Target, an anti-sigma factor antagonist from Nocardioides: MSPAESDPTPDEALSFDVSIGERACVISATGDIDITTAERLRTRLLELADEGHVNQVLAFEGDVFLDSVGLGALVSIRRRLHVLGGALVLACSNDVVLRLLRLTSLDKVVAVHPTVEEALDREFAG

Starting nanobody (VHH), numbered sequentially along the chain: QVQLQESGGGLVQPGGSLRLSCAASGRGFSLFSMGWFRQAPGKGREFVASITGFEGKTDYTDSVKGRFTISRDNAKNTMYLQMNNLKPEDTATYYCARAKGFDRYRSAEDFPHWGQGTQVTVSS

The site comprised the target's S15–I20 strand, its G21–R23 loop, neighboring strand residues including A24, V26 and S28, and a helix bearing V116, E117, L120 and D121. The nanobody's CDR1 lay along the first strand, CDR2 reached toward the helix, and CDR3 covered the loop. All structures and outcomes here came from computation, and no affinity was measured.

The first variant combined F54H in CDR2 with Y105M in CDR3. F54 had rested on target V26 and V116, while Y105 had only grazed target I20. The result was a large predicted loss against the starting design. The variant could not be placed reliably on the target, leaving the responsible swap unknown.

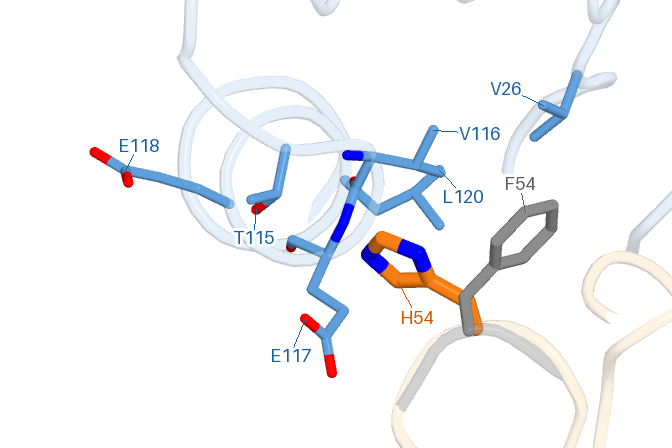
F54H near target V26, V116 and L120, with the variant laid onto the earlier pose (old side chain gray, new one orange, target residues blue). Only one of the repeated predictions is pictured each time, with dashes for its possible hydrogen bonds; the text counts only contacts that most of the models share.

K100R altered a CDR3 lysine that had made only glancing contact with target I20. This variant was expected to be a stronger binder and became the working design. Arginine kept the positive charge and the same marginal contact, so the contacts did not explain the gain.

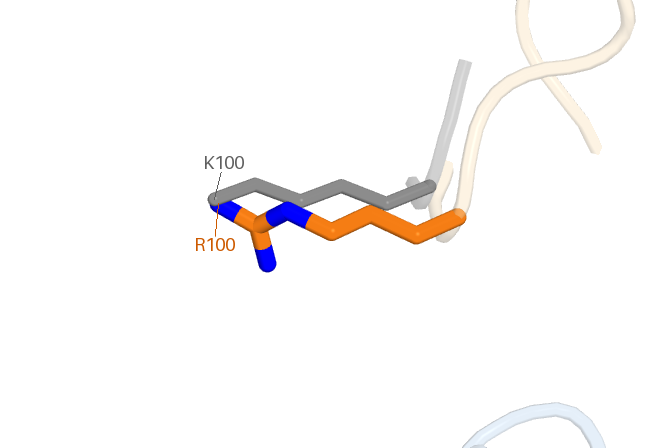
K100R, with no target residue close enough to be drawn.

E55R and F102Y were then introduced together. In CDR2, E55 had formed a salt bridge with target R23 but also lay against the acidic E117 and near D121. In CDR3, F102 had covered target S19, I20, G21, V26 and L120. The pair brought a predicted gain and was carried forward.

R55 now formed a salt bridge with target D121, plausibly turning repulsion from the helix into attraction. Y102 preserved the ring's packing and added hydrogen bonds to target S19 and the A24 backbone. Binder R100 and Y105 also gained hydrogen bonds to the target's I20 backbone. Both swaps made chemical sense, but their contributions could not be separated.

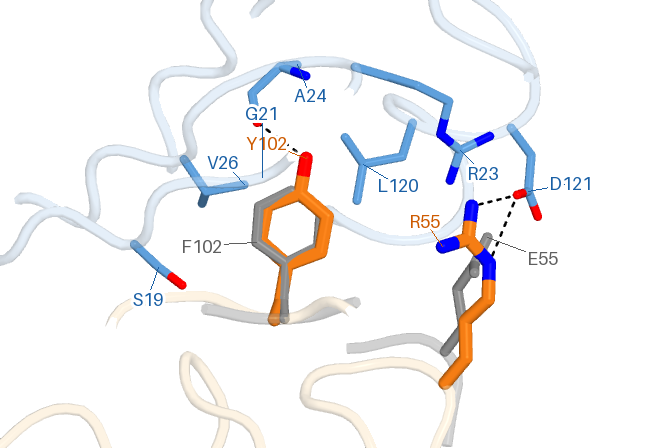
E55R and F102Y among target S19, R23, A24, V26, L120 and D121.

F54W enlarged the CDR2 ring, which by then sat against target V26, V116, E117 and L120. A weaker binder was expected, and the swap was dropped. Tryptophan kept contact with V116 and E117 but not with V26 or L120, perhaps because it was too bulky to settle between helix and strand.

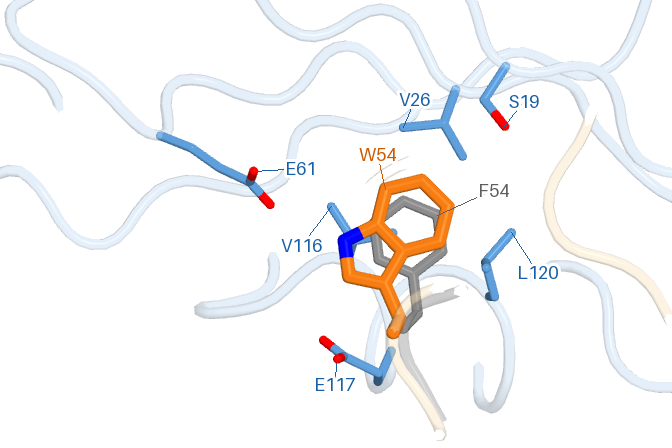
F54W beside target V26, V116, E117 and L120.

The next variant paired F54I, at that same site, with D103E in CDR3. D103 had touched target G21 and hydrogen-bonded to the E22 backbone, despite lying near E22's negative charge. With a predicted gain, this became the working design.

I54 touched only target V116 and E117, as tryptophan had, so losing V26 and L120 was not necessarily harmful. The smaller side chain may have let its neighbors fit better: binder L31 reached V26 while leaving S28, R55 added a salt bridge to E117, and Y102 gained a backbone hydrogen bond with target I20. The longer E103 kept its hydrogen bond and also packed against E22. Neither swap could be credited alone.

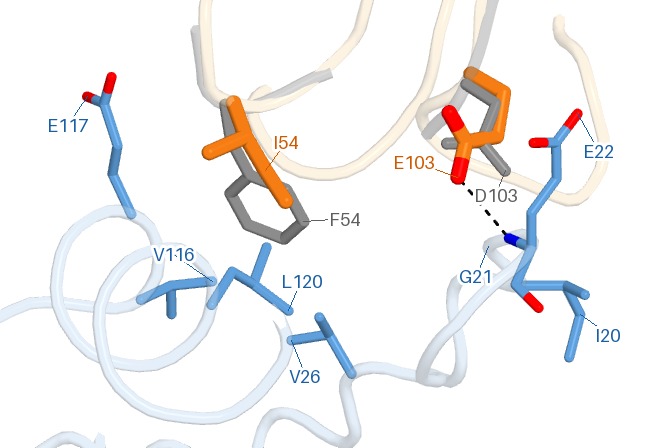
F54I and D103E with target G21, E22, V26, V116 and E117.

R27G removed a CDR1 side chain that had hydrogen-bonded to target S15 and formed a salt bridge with D17. Predicted binding was essentially unchanged, and the working design retained R27. Glycine merely brushed D17, while binder L31 regained target S28. The arginine's bonds apparently added little, as is common for charge pairs exposed to water.

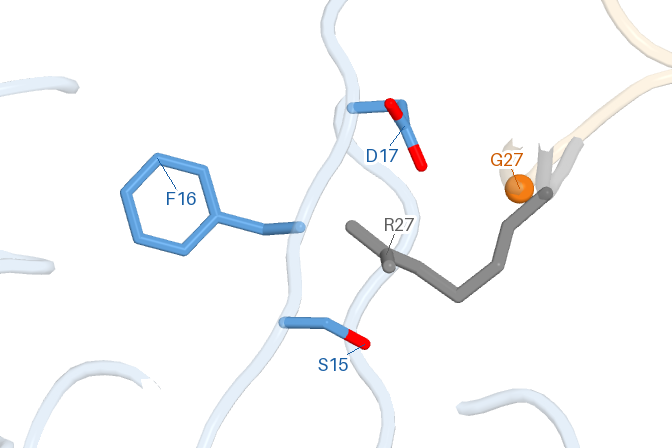
R27G next to target S15, F16 and D17.

L31G in CDR1 was combined with I54D in CDR2. L31 had leaned on target V26 and made a backbone hydrogen bond with S19, and I54 had contacted V116 and E117. The variant was expected to be a much weaker binder and was discarded.

G31 kept the backbone bond but lost V26. D54 left the helix for a salt bridge with target R23, bringing binder R55 near that like charge and costing it the bridge to E117. Removing both hydrophobic side chains, and placing an acid by an acidic helix, probably outweighed the new pairing.

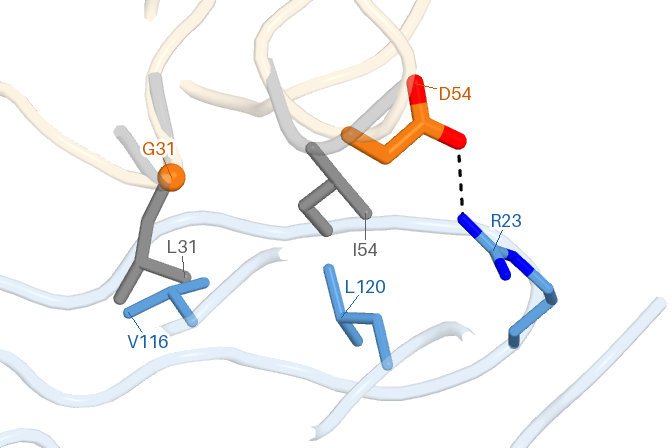
L31G and I54D with target R23, V116 and L120, the earlier binder laid onto the new pose.

E103G deleted the CDR3 side chain that had lain against target G21 and E22 and hydrogen-bonded to the E22 backbone. A large predicted loss followed, and E103 stayed. Glycine gave up those contacts and scarcely reached target I20. The glutamate's hold on the loop seemed to be worth more than any repulsion from E22.

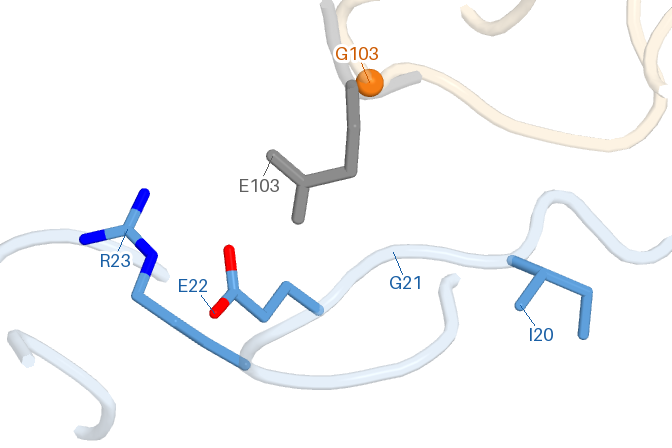
E103G at the target segment from I20 to R23.

R27N came with G101Y. R27 had bonded to target S15 and D17, while G101 in CDR3 had only skimmed S19 and I20. This combination was rejected after a large predicted loss. N27 hydrogen-bonded to the target's S15 backbone, Y101 packed against I20, and binder R98 formed a salt bridge with D17. Because R27 had been dispensable, G101Y was the likelier cause, perhaps by restricting the shape of CDR3, although it was not tested alone.

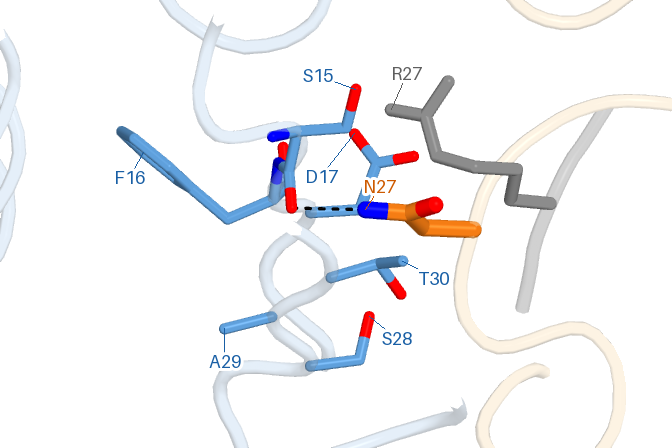
R27N near target S15, D17 and S28.

Another variant joined F32G to E103D. F32 in CDR1 had lain across target D17, V18 and S19, and E103 had held the loop at G21 and E22. It was expected to be a far weaker binder and was not kept. No dependable pose emerged. Aspartate had served at position 103 in earlier designs, which made the missing ring the stronger suspect.

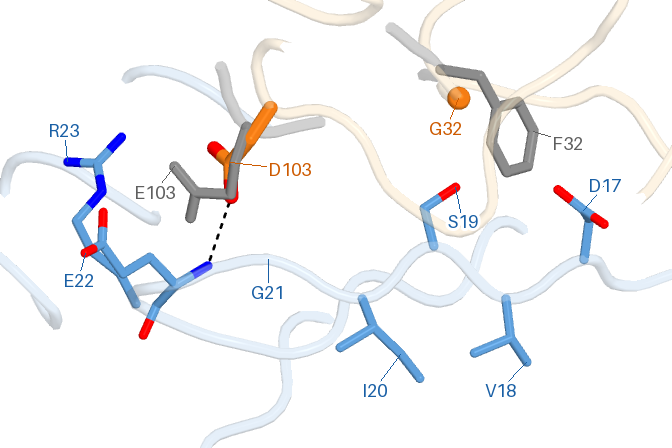
F32G and E103D along the target stretch from D17 to R23.

E103N put a shorter, neutral amide in place of the glutamate bound at target G21 and E22. The predicted loss was large, and the working design stood. N103 retained both the packing and the backbone hydrogen bond while removing the like-charge pairing, so the contacts did not account for the result. Since aspartate, of similar size, had been workable, the negative charge may have mattered, possibly because a carboxylate accepts hydrogen bonds more strongly than an amide.

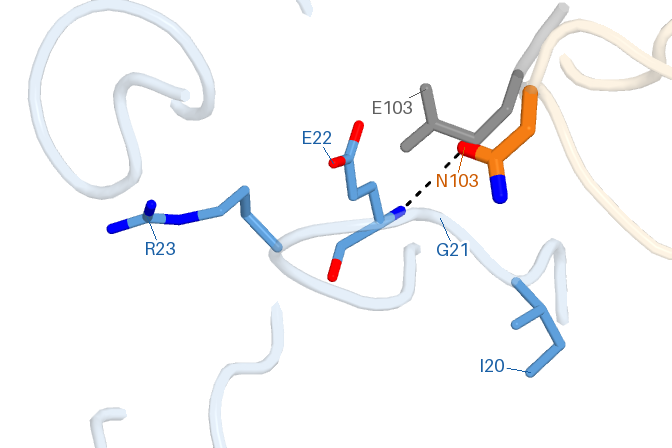
E103N beside target G21, E22 and R23.

F32S, made alone, replaced the CDR1 ring spanning target D17, V18 and S19. The outcome was a predicted loss, so F32 remained. Serine made only faint contact with S19, and binder L31 shifted from target V26 toward D17 and S19. A broad side chain was probably needed to cover this stretch of strand.

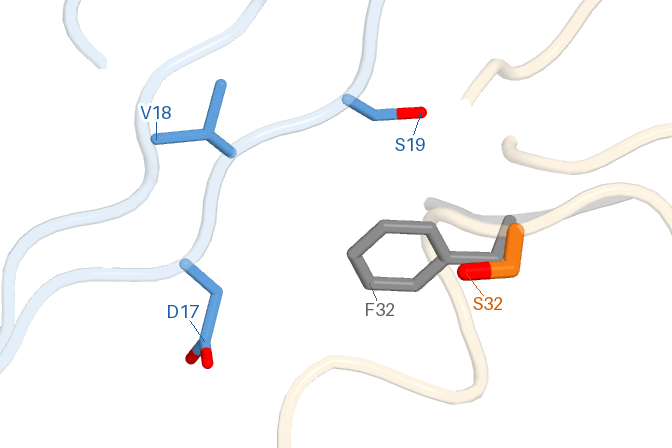
F32S facing target D17, V18 and S19.

I54F and R55S changed adjacent CDR2 residues. I54 had rested on target V116 and E117, and R55 had formed salt bridges with E117 and D121. A much weaker binder was expected, and both swaps were set aside. F54 contacted target V26 and V116, binder L31 lost V26, and S55 hardly reached E117. Phenylalanine had been present in earlier working designs, so the lost salt bridges offered the more plausible explanation.

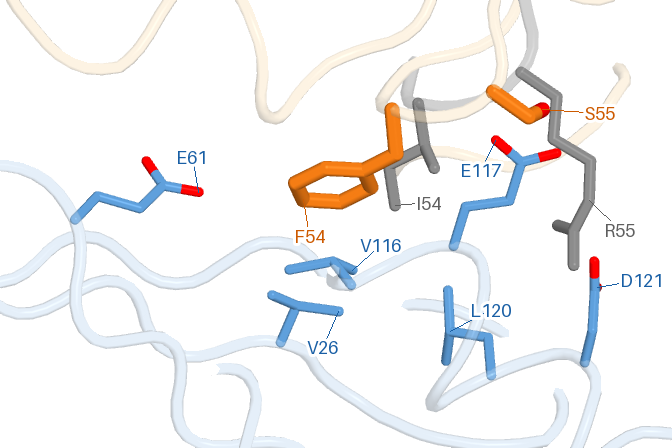
I54F and R55S near target V26, V116, E117 and D121.

I54F was also tried with F32P, altering both the contact with target V116 and E117 and the ring over D17–S19. This gave a large predicted loss and was abandoned. The model found no trustworthy placement. Proline would remove the ring and could distort CDR1, though its effect was not isolated.

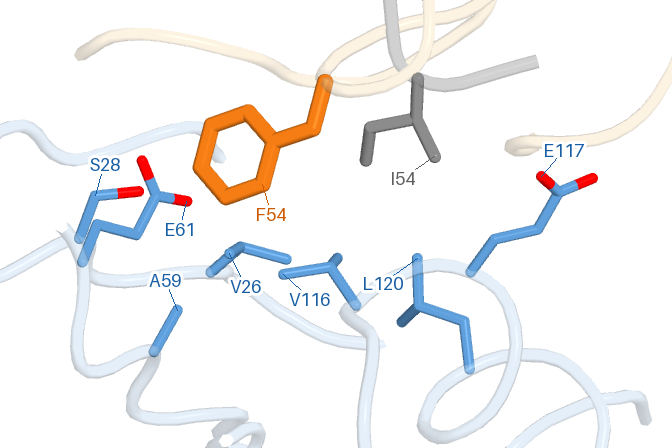
I54F with target V26, V116, E117 and L120.

Y102R replaced the CDR3 tyrosine that had packed against target S19, I20, G21, V26 and L120 and hydrogen-bonded to S19, I20 and A24. The swap produced a large predicted loss and was not adopted. The complex was too uncertain to assign contacts, but a flexible, charged side chain was probably ill suited to a largely nonpolar patch that had accommodated both phenylalanine and tyrosine.

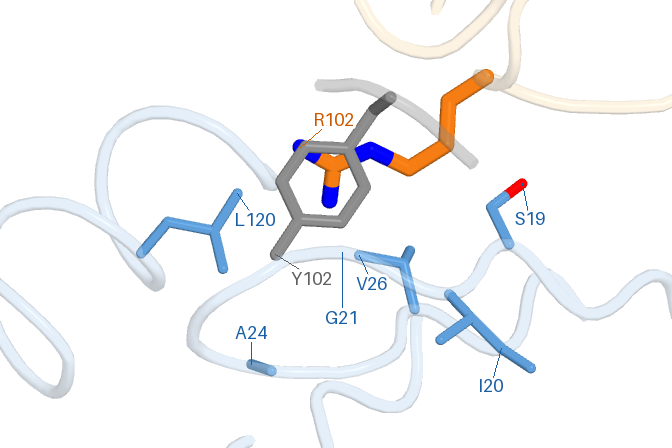
Y102R amid target S19, I20, G21, A24, V26 and L120.

The best design carried F54I, E55R, K100R, F102Y and D103E. It had a confidently modelled interface and was expected to be a much stronger binder than the starting nanobody.

Final sequence: QVQLQESGGGLVQPGGSLRLSCAASGRGFSLFSMGWFRQAPGKGREFVASITGIRGKTDYTDSVKGRFTISRDNAKNTMYLQMNNLKPEDTATYYCARARGYERYRSAEDFPHWGQGTQVTVSS

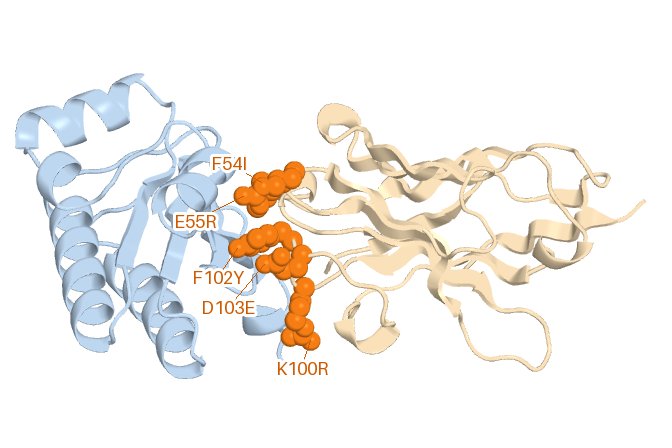
The final complex, with the target pale blue, the binder pale orange and the side chains that differ from the start shown as orange spheres.

Overall, the predictions favored a binder with an aromatic residue at 102 over target V26 and L120, an acid at 103 against the G21–E22 loop, and phenylalanine at 32 along the D17–S19 strand. Arginine was preferred to lysine at 100, for unclear reasons. On evidence from paired swaps, they also favored a moderately sized hydrophobic residue at 54 by target V116 and arginine at 55 facing E117 and D121. Binder R27 was dispensable despite its salt bridge.

The predictions disfavored arginine at binder position 102, glycine or asparagine at 103, serine at 32 and tryptophan at 54. Less certainly, they argued against glycine at 31, glycine or proline at 32, an acid at 54 and a bulky residue at 101.